# Tuning a helical minibinder against a biphenyl dioxygenase ferredoxin

The target was the ferredoxin subunit of the biphenyl dioxygenase system from Pseudomonadota: MSDWVDVAAIGDFPAGAVRSVEVDGAQVAVFNVDGTCYAIEDICPHDGGILTGGVVEGDVVVCPRHGARFCIRTGKVLAPPAYEDVVAFPVRIEAGVVQVRDDRWD

The starting design was an 80-residue minibinder: SLEALRRIRAFLERQYAIVRAQYYEVIAEMQRVDIGAQPERFFRLQRQFPILREQMYYYRRMTKITERMIAEAEEAEAQQ

The two are predicted to dock like this:
Amino acid sequence: MSDWVDVAAIGDFPAGAVRSVEVDGAQVAVFNVDGTCYAIEDICPHDGGILTGGVVEGDVVVCPRHGARFCIRTGKVLAPPAYEDVVAFPVRIEAGVVQVRDDRWD
Amino acid sequence: SLEALRRIRAFLERQYAIVRAQYYEVIAEMQRVDIGAQPERFFRLQRQFPILREQMYYYRRMTKITERMIAEAEEAEAQQ
């Protein structure tokens, strides 16, 4: 089972905050959407765009390169030119710290 | 044997590092390529992306399985 990786103290990660972290070698974007934290792959599968650099509209992130849209909560692709989902990762708050884990290998 | 498992883990970690480096090189190149100016190069990189990603996932998965086997073997030896 892969370890939980610290993202930020909860007091430093308010609603609307976004942060990129490395989790087991993968780049992961972590978002606080209205008090709930979510994590998805940080790389757009269409063009390599960095999703943490994109515009966030509610629970949708827009790739800054060509405008592909992804659901922050689930990683599902919502609009072209990307046609495949990104991976979503579990997030928790433990002892006041937002943490993310790569659970794909459990 | 525990020694054999540790050698397998080392091999898998080396393969993971190689494929991961290739994966992020493709990503970095994709970030520099304008699809309008170099469409064939862009689409070639786009095709390579999922192949490298699957290889990277494979080696990561196998490394994690091997680490679990090592932990089980170490626990079994400690009980003797």

The target site consisted mostly of loops, with an acidic patch around E22, D24 and G25, a stretch from I43 to G49 beside R65, then E84 and the tail around W105. The binder laid two helices across it. All structures and binding effects here were computed, and none was measured.

## Step 1: Y57→F/K64→H

All told, this variant was predicted to bind no differently from the start, which remained the current lead. On helix 2, F57 lacked the hydroxyl for hydrogen bonds to target E41 and R104, while H64 traded a salt bridge with target D24 for a hydrogen bond. Those original links appeared dispensable.

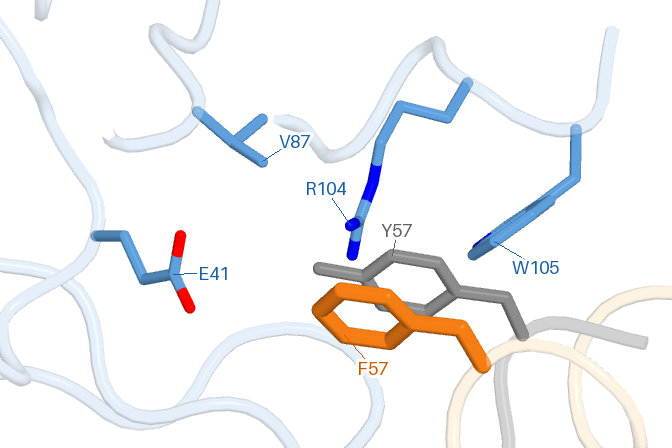
Y57→F near target E41, R104 and W105, with the old side chain gray, the new one orange and target residues blue. Throughout, dashed lines are the polar contacts of just the one model drawn; the discussion ignores those that don't recur across predictions.

## Step 2: R20→E/R53→I

Following these mutations, the complex showed greatly impaired predicted binding. Binder R20 on helix 1 had formed a salt bridge with target E22, and R53 on helix 2 with target E84. The variant could not be placed reliably, but losing positive charge opposite acidic residues was a plausible cause.

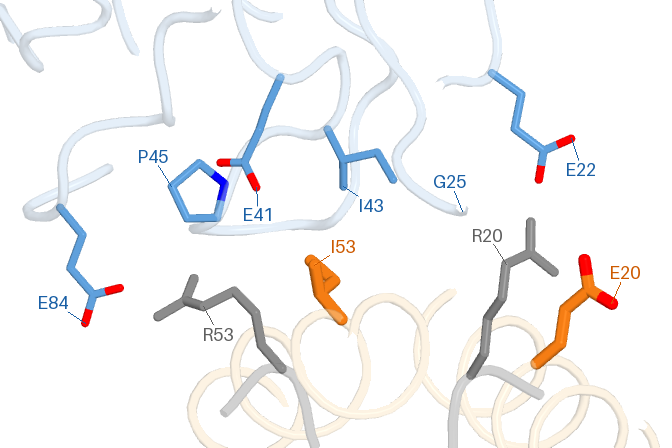
R20→E/R53→I near target E22, G25 and E84.

## Step 3: Y24→V/R53→S/R61→F

Against the current lead, this variant was expected to bind more weakly. Binder Y24 had hydrogen-bonded to the backbone of target G25 and Q27, which valine's side chain cannot do, and R61 had rested on target W105. With R53 also gone and the pose uncertain, the cause stayed open.

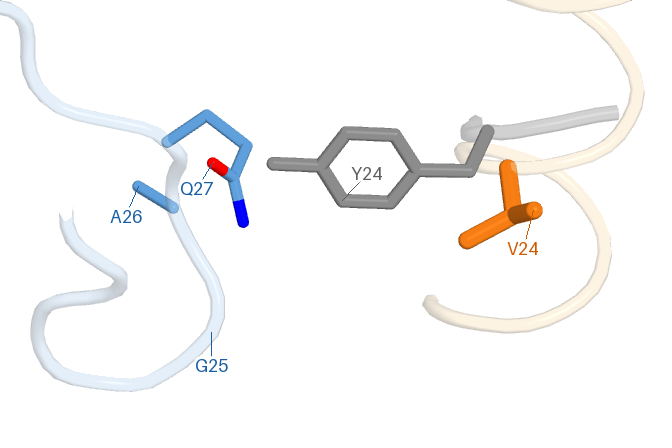
Y24→V near target G25 and Q27.

## Step 4: R20→S/Y24→H

The model suggested that this pair left affinity lower than before. Binder S20 made no lasting contact, and H24 only grazed target G25. The shorter side chains probably could not reach the partners that had anchored helix 1.

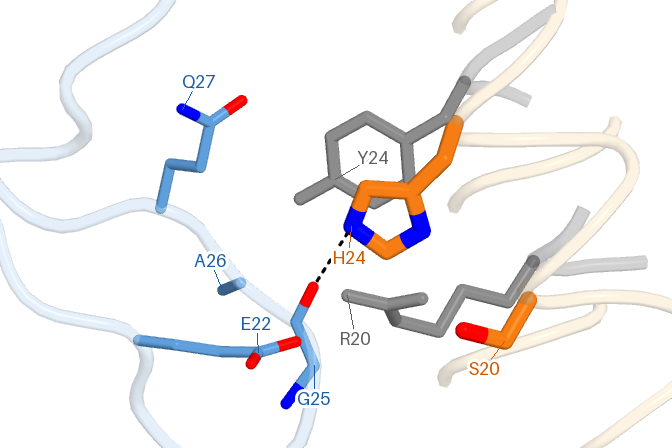
R20→S/Y24→H near target E22, G25 and Q27.

## Step 5: I27→F/V33→N/R60→Y

With these installed, the design was predicted to be an inferior binder. Binder I27 had packed against target I43, the backbone of loop residue V33 had bonded to target R65, and R60 had contacted target D24 and W105. The new rings may have fitted poorly, though no dependable pose emerged.

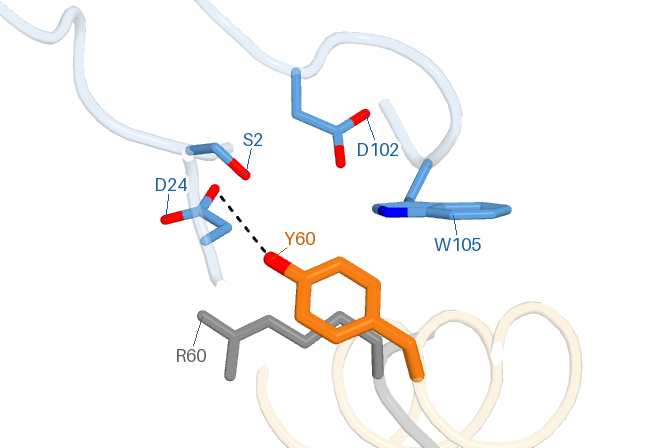
R60→Y near target D24 and W105.

## Step 6: Y16→F/P50→K/R61→G

All told, this variant was predicted to bind more strongly, and it became the current lead. Binder F16 settled onto target G25, which tyrosine had only brushed; glycine leaves its backbone exposed for a ring to lie on. K50 came near target E84, and removing proline may have steadied helix 2. G61 gave up most contact with target W105. The credit could not be divided.

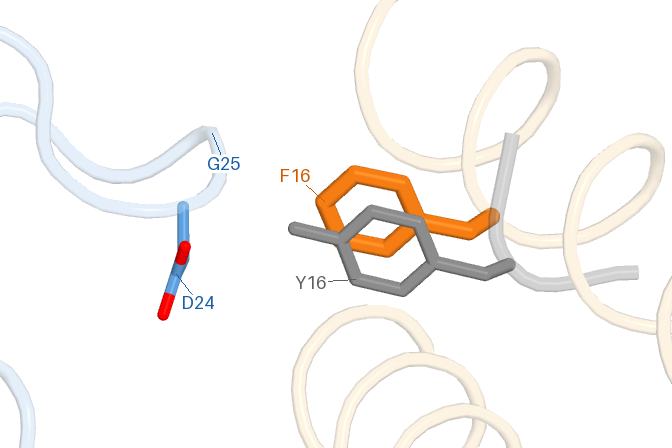
Y16→F near target D24 and G25.

## Step 7: R20→D/R53→Q

Following this pair, modelled binding was severely impaired. Neither replacement kept its salt bridge, and binder F16 lost its packing on target G25. D20 also brought a negative charge toward an acidic patch, probably compounding the loss.

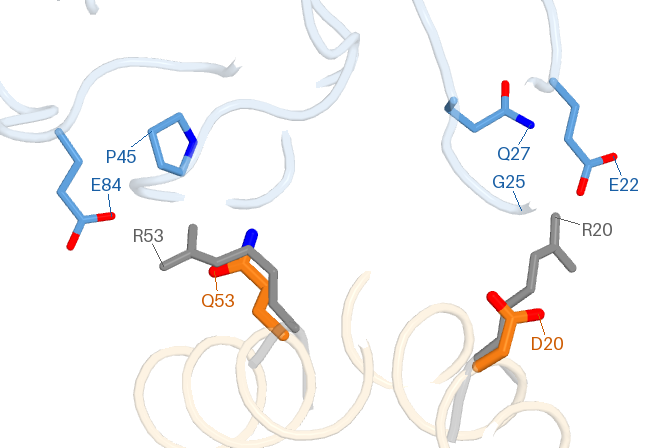
R20→D/R53→Q near target E22, G25 and E84.

## Step 8: Y23→F/Q31→H

Compared with the current lead, this variant bound tighter in the prediction and replaced it. Near the end of helix 1, Q31 had hydrogen-bonded to the backbone of target G48. H31 bonded to that of target D47 instead and laid its ring against target R65. Binder position 23 only skimmed target I43 either way, making histidine the likelier contributor.

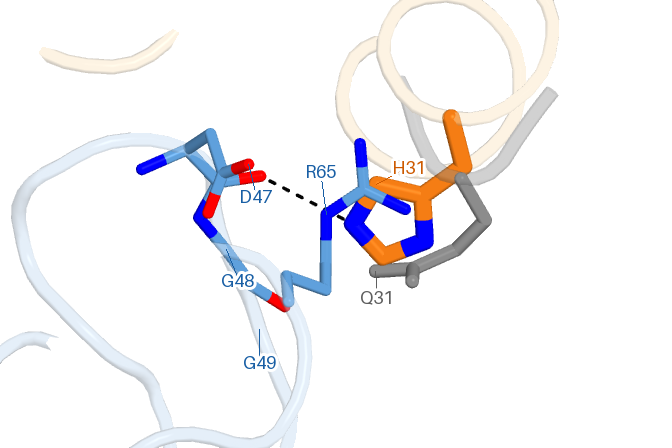
Q31→H near target D47, G48 and R65.

## Step 9: I27→Y/F49→M/K64→M

The model put affinity far lower than before. Binder I27 and F49 had both packed on target G48, and K64 had paired with target D24. Tyrosine might have crowded that loop while M64 gave up a charge, but the docking was too uncertain to tell.

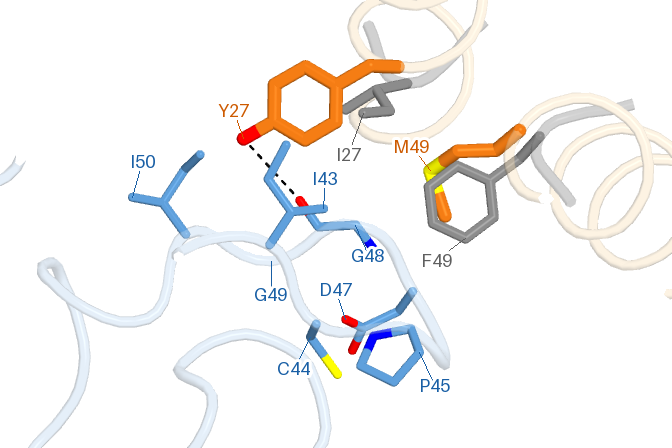
I27→Y/F49→M near target I43, P45 and G48.

## Step 10: R53→V/K64→I

With these installed, the design was expected to be a poorer binder. V53 lost touch with the target, while I64 still packed on target W105 but could not pair with D24. A new salt bridge from binder R60 to target D24 apparently did not compensate.

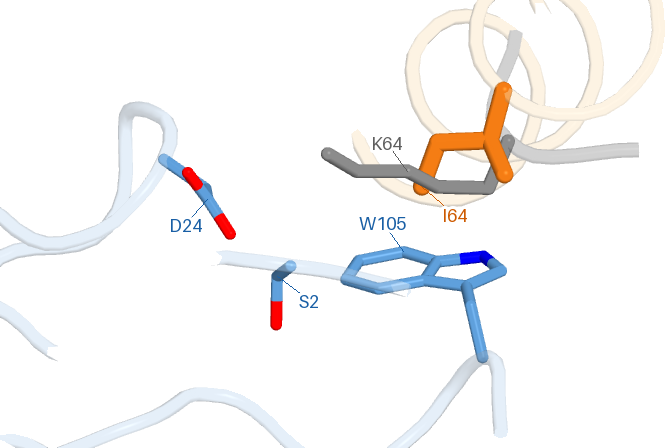
K64→I near target D24 and W105.

## Step 11: F42→W/R53→K/M56→S

Overall, this variant was predicted to bind more weakly. On helix 2, W42 extended its packing from target D47 to H46, while S56 lost a faint contact with target G25. K53 kept the charge but missed target E84, hinting that arginine's reach mattered.

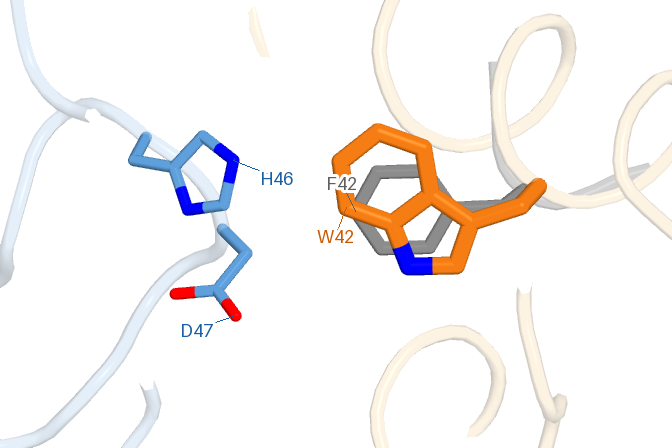
F42→W near target H46 and D47.

## Step 12: F49→I/R68→Q

Following these mutations, computed binding was impaired. Binder F49 had spread across target I43, P45 and G48, whereas the shorter, branched isoleucine hardly reached that surface. Q68 also lost arginine's hydrogen bond to the backbone of target W105. Either loss could have contributed.

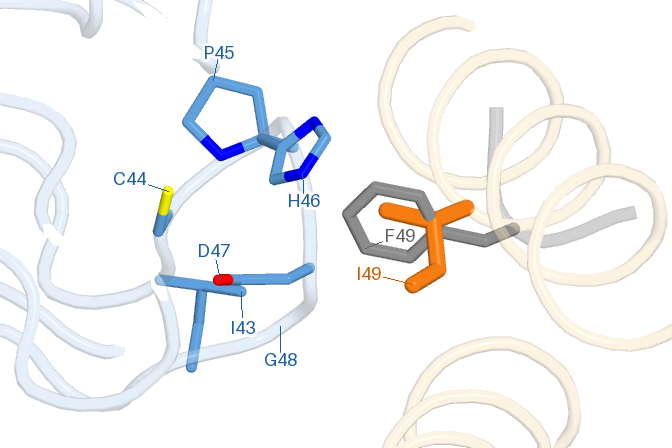
F49→I near target I43, P45 and G48.

## Step 13: F16→V/R20→Q/R60→E

Against the current lead, this variant was predicted to bind much more weakly. Binder V16 no longer rested on target G25. Q20 kept a hydrogen bond to that glycine's backbone but lost the salt bridge with target E22. E60 paired with target R104, apparently too little to make up for it.

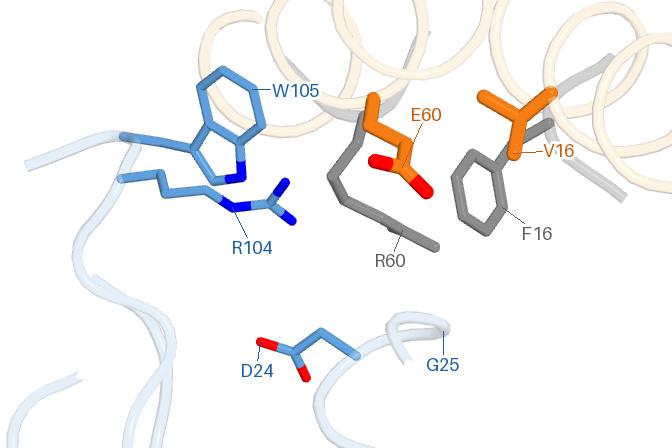
F16→V/R60→E near target D24, G25, R104 and W105.

## Step 14: F49→M/Y57→H

The model left affinity about where it was, so the current lead stayed. Binder M49 kept its packing only on target P45, while H57 lay against target R104 and W105. Binder R53 also let go of target E84, so that bridge alone could not explain the results at position 53. Methionine's tolerance here suggested that step 9 suffered mainly from its other mutations.

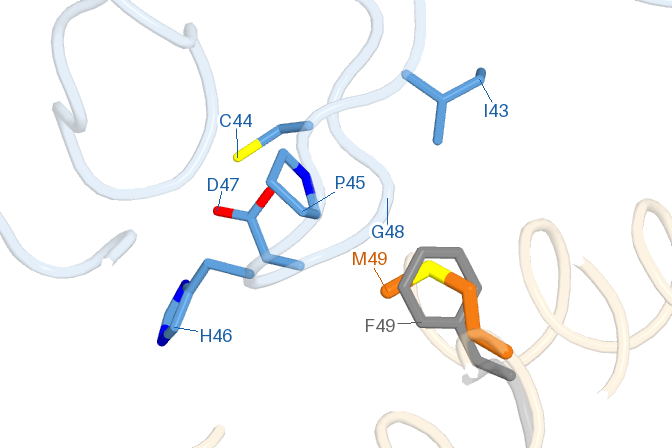
F49→M near target I43, P45 and G48.

## Step 15: F16→V/R60→E

With this pair installed, the design was predicted to be an inferior binder. V16 again lost target G25, and E60 paired with target R104 while giving up D24 and W105. Binder R20 was retained, although its bridge to target E22 lapsed. The drop was milder than in step 13, which differed only by R20→Q, directly supporting arginine there.

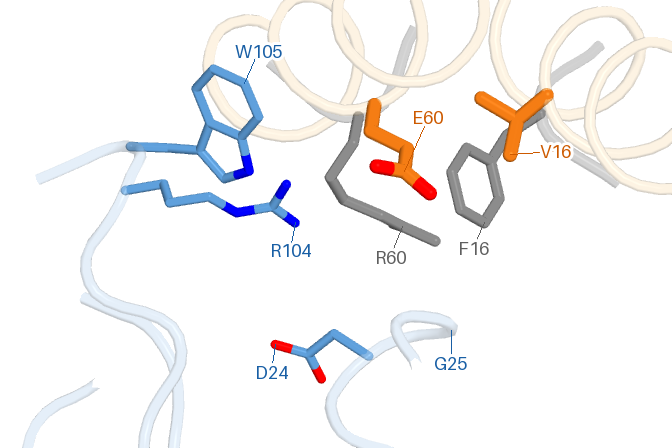
F16→V/R60→E near target D24, G25, R104 and W105.

## Step 16: Y24→F/F49→E

All told, this variant was expected to bind more weakly. Binder F24 gained packing on target I43, but E49 held on to only target P45. A carboxylate was probably a poor match for the largely nonpolar surface that phenylalanine had covered.

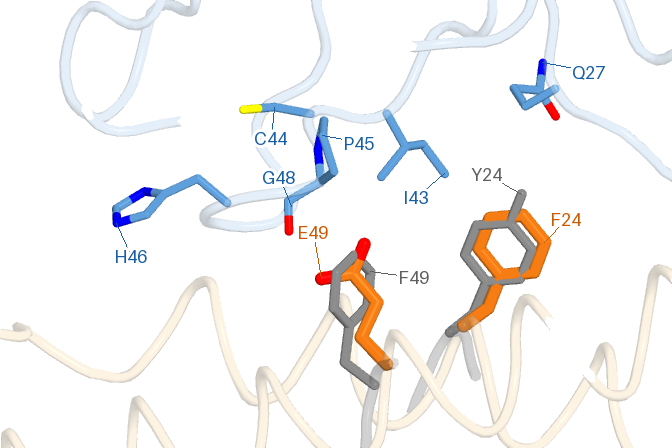
Y24→F/F49→E near target I43, P45 and G48.

## Step 17: Y57→V/R60→M

Following these mutations, the complex showed improved predicted binding, and this variant became the current lead. Binder V57 still packed on target W105. M60 exchanged a hydrogen bond to the backbone of target D24 for packing on that residue, and also lay against W105. Compact nonpolar side chains may have suited the indole, though the contacts changed too little to explain the gain fully.

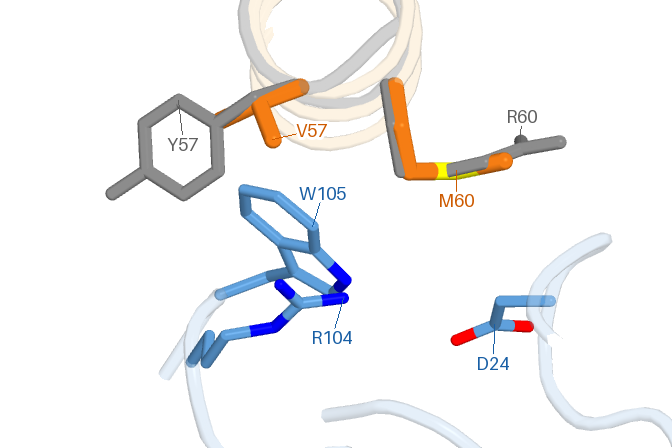
Y57→V/R60→M near target D24, R104 and W105.

## The resulting design

The best design combined the mutations from steps 6, 8 and 17. It had a confidently modelled interface and was predicted to bind far better than the start: SLEALRRIRAFLERQFAIVRAQFYEVIAEMHRVDIGAQPERFFRLQRQFKILREQMVYYMGMTKITERMIAEAEEAEAQQ

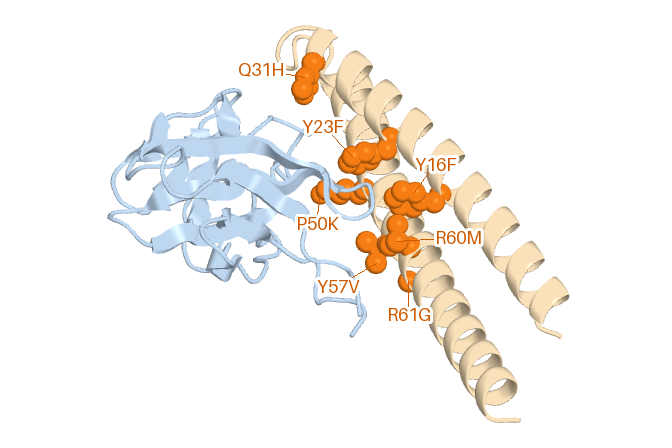
The whole final complex, with the target pale blue, the binder pale orange and side chains that differ from the start as orange spheres.

## What this target wants

The predictions favor positive charges facing the target's acids: binder R20 at E22, K50 and R53 at E84, and K64 at D24. R20 had the most direct support. Every variant replacing R53 also fared worse, though always with other mutations present.

Between those charges, they favor close packing: binder F16 on target G25, I27 on G48, M30 and F42 on D47, and F49 across I43, P45 and G48, with methionine tolerated at 49. Target W105 appears to suit nonpolar neighbors such as binder V57 and M60. Binder H31, Q46 and R68 add hydrogen bonds to the target backbone, with H31 also lying against target R65.

The predictions disfavor acids at binder positions 20, 49 and 60, short side chains at 16 and 49, and, less certainly, aromatic rings at 27. Most of these preferences were inferred from mutations made together.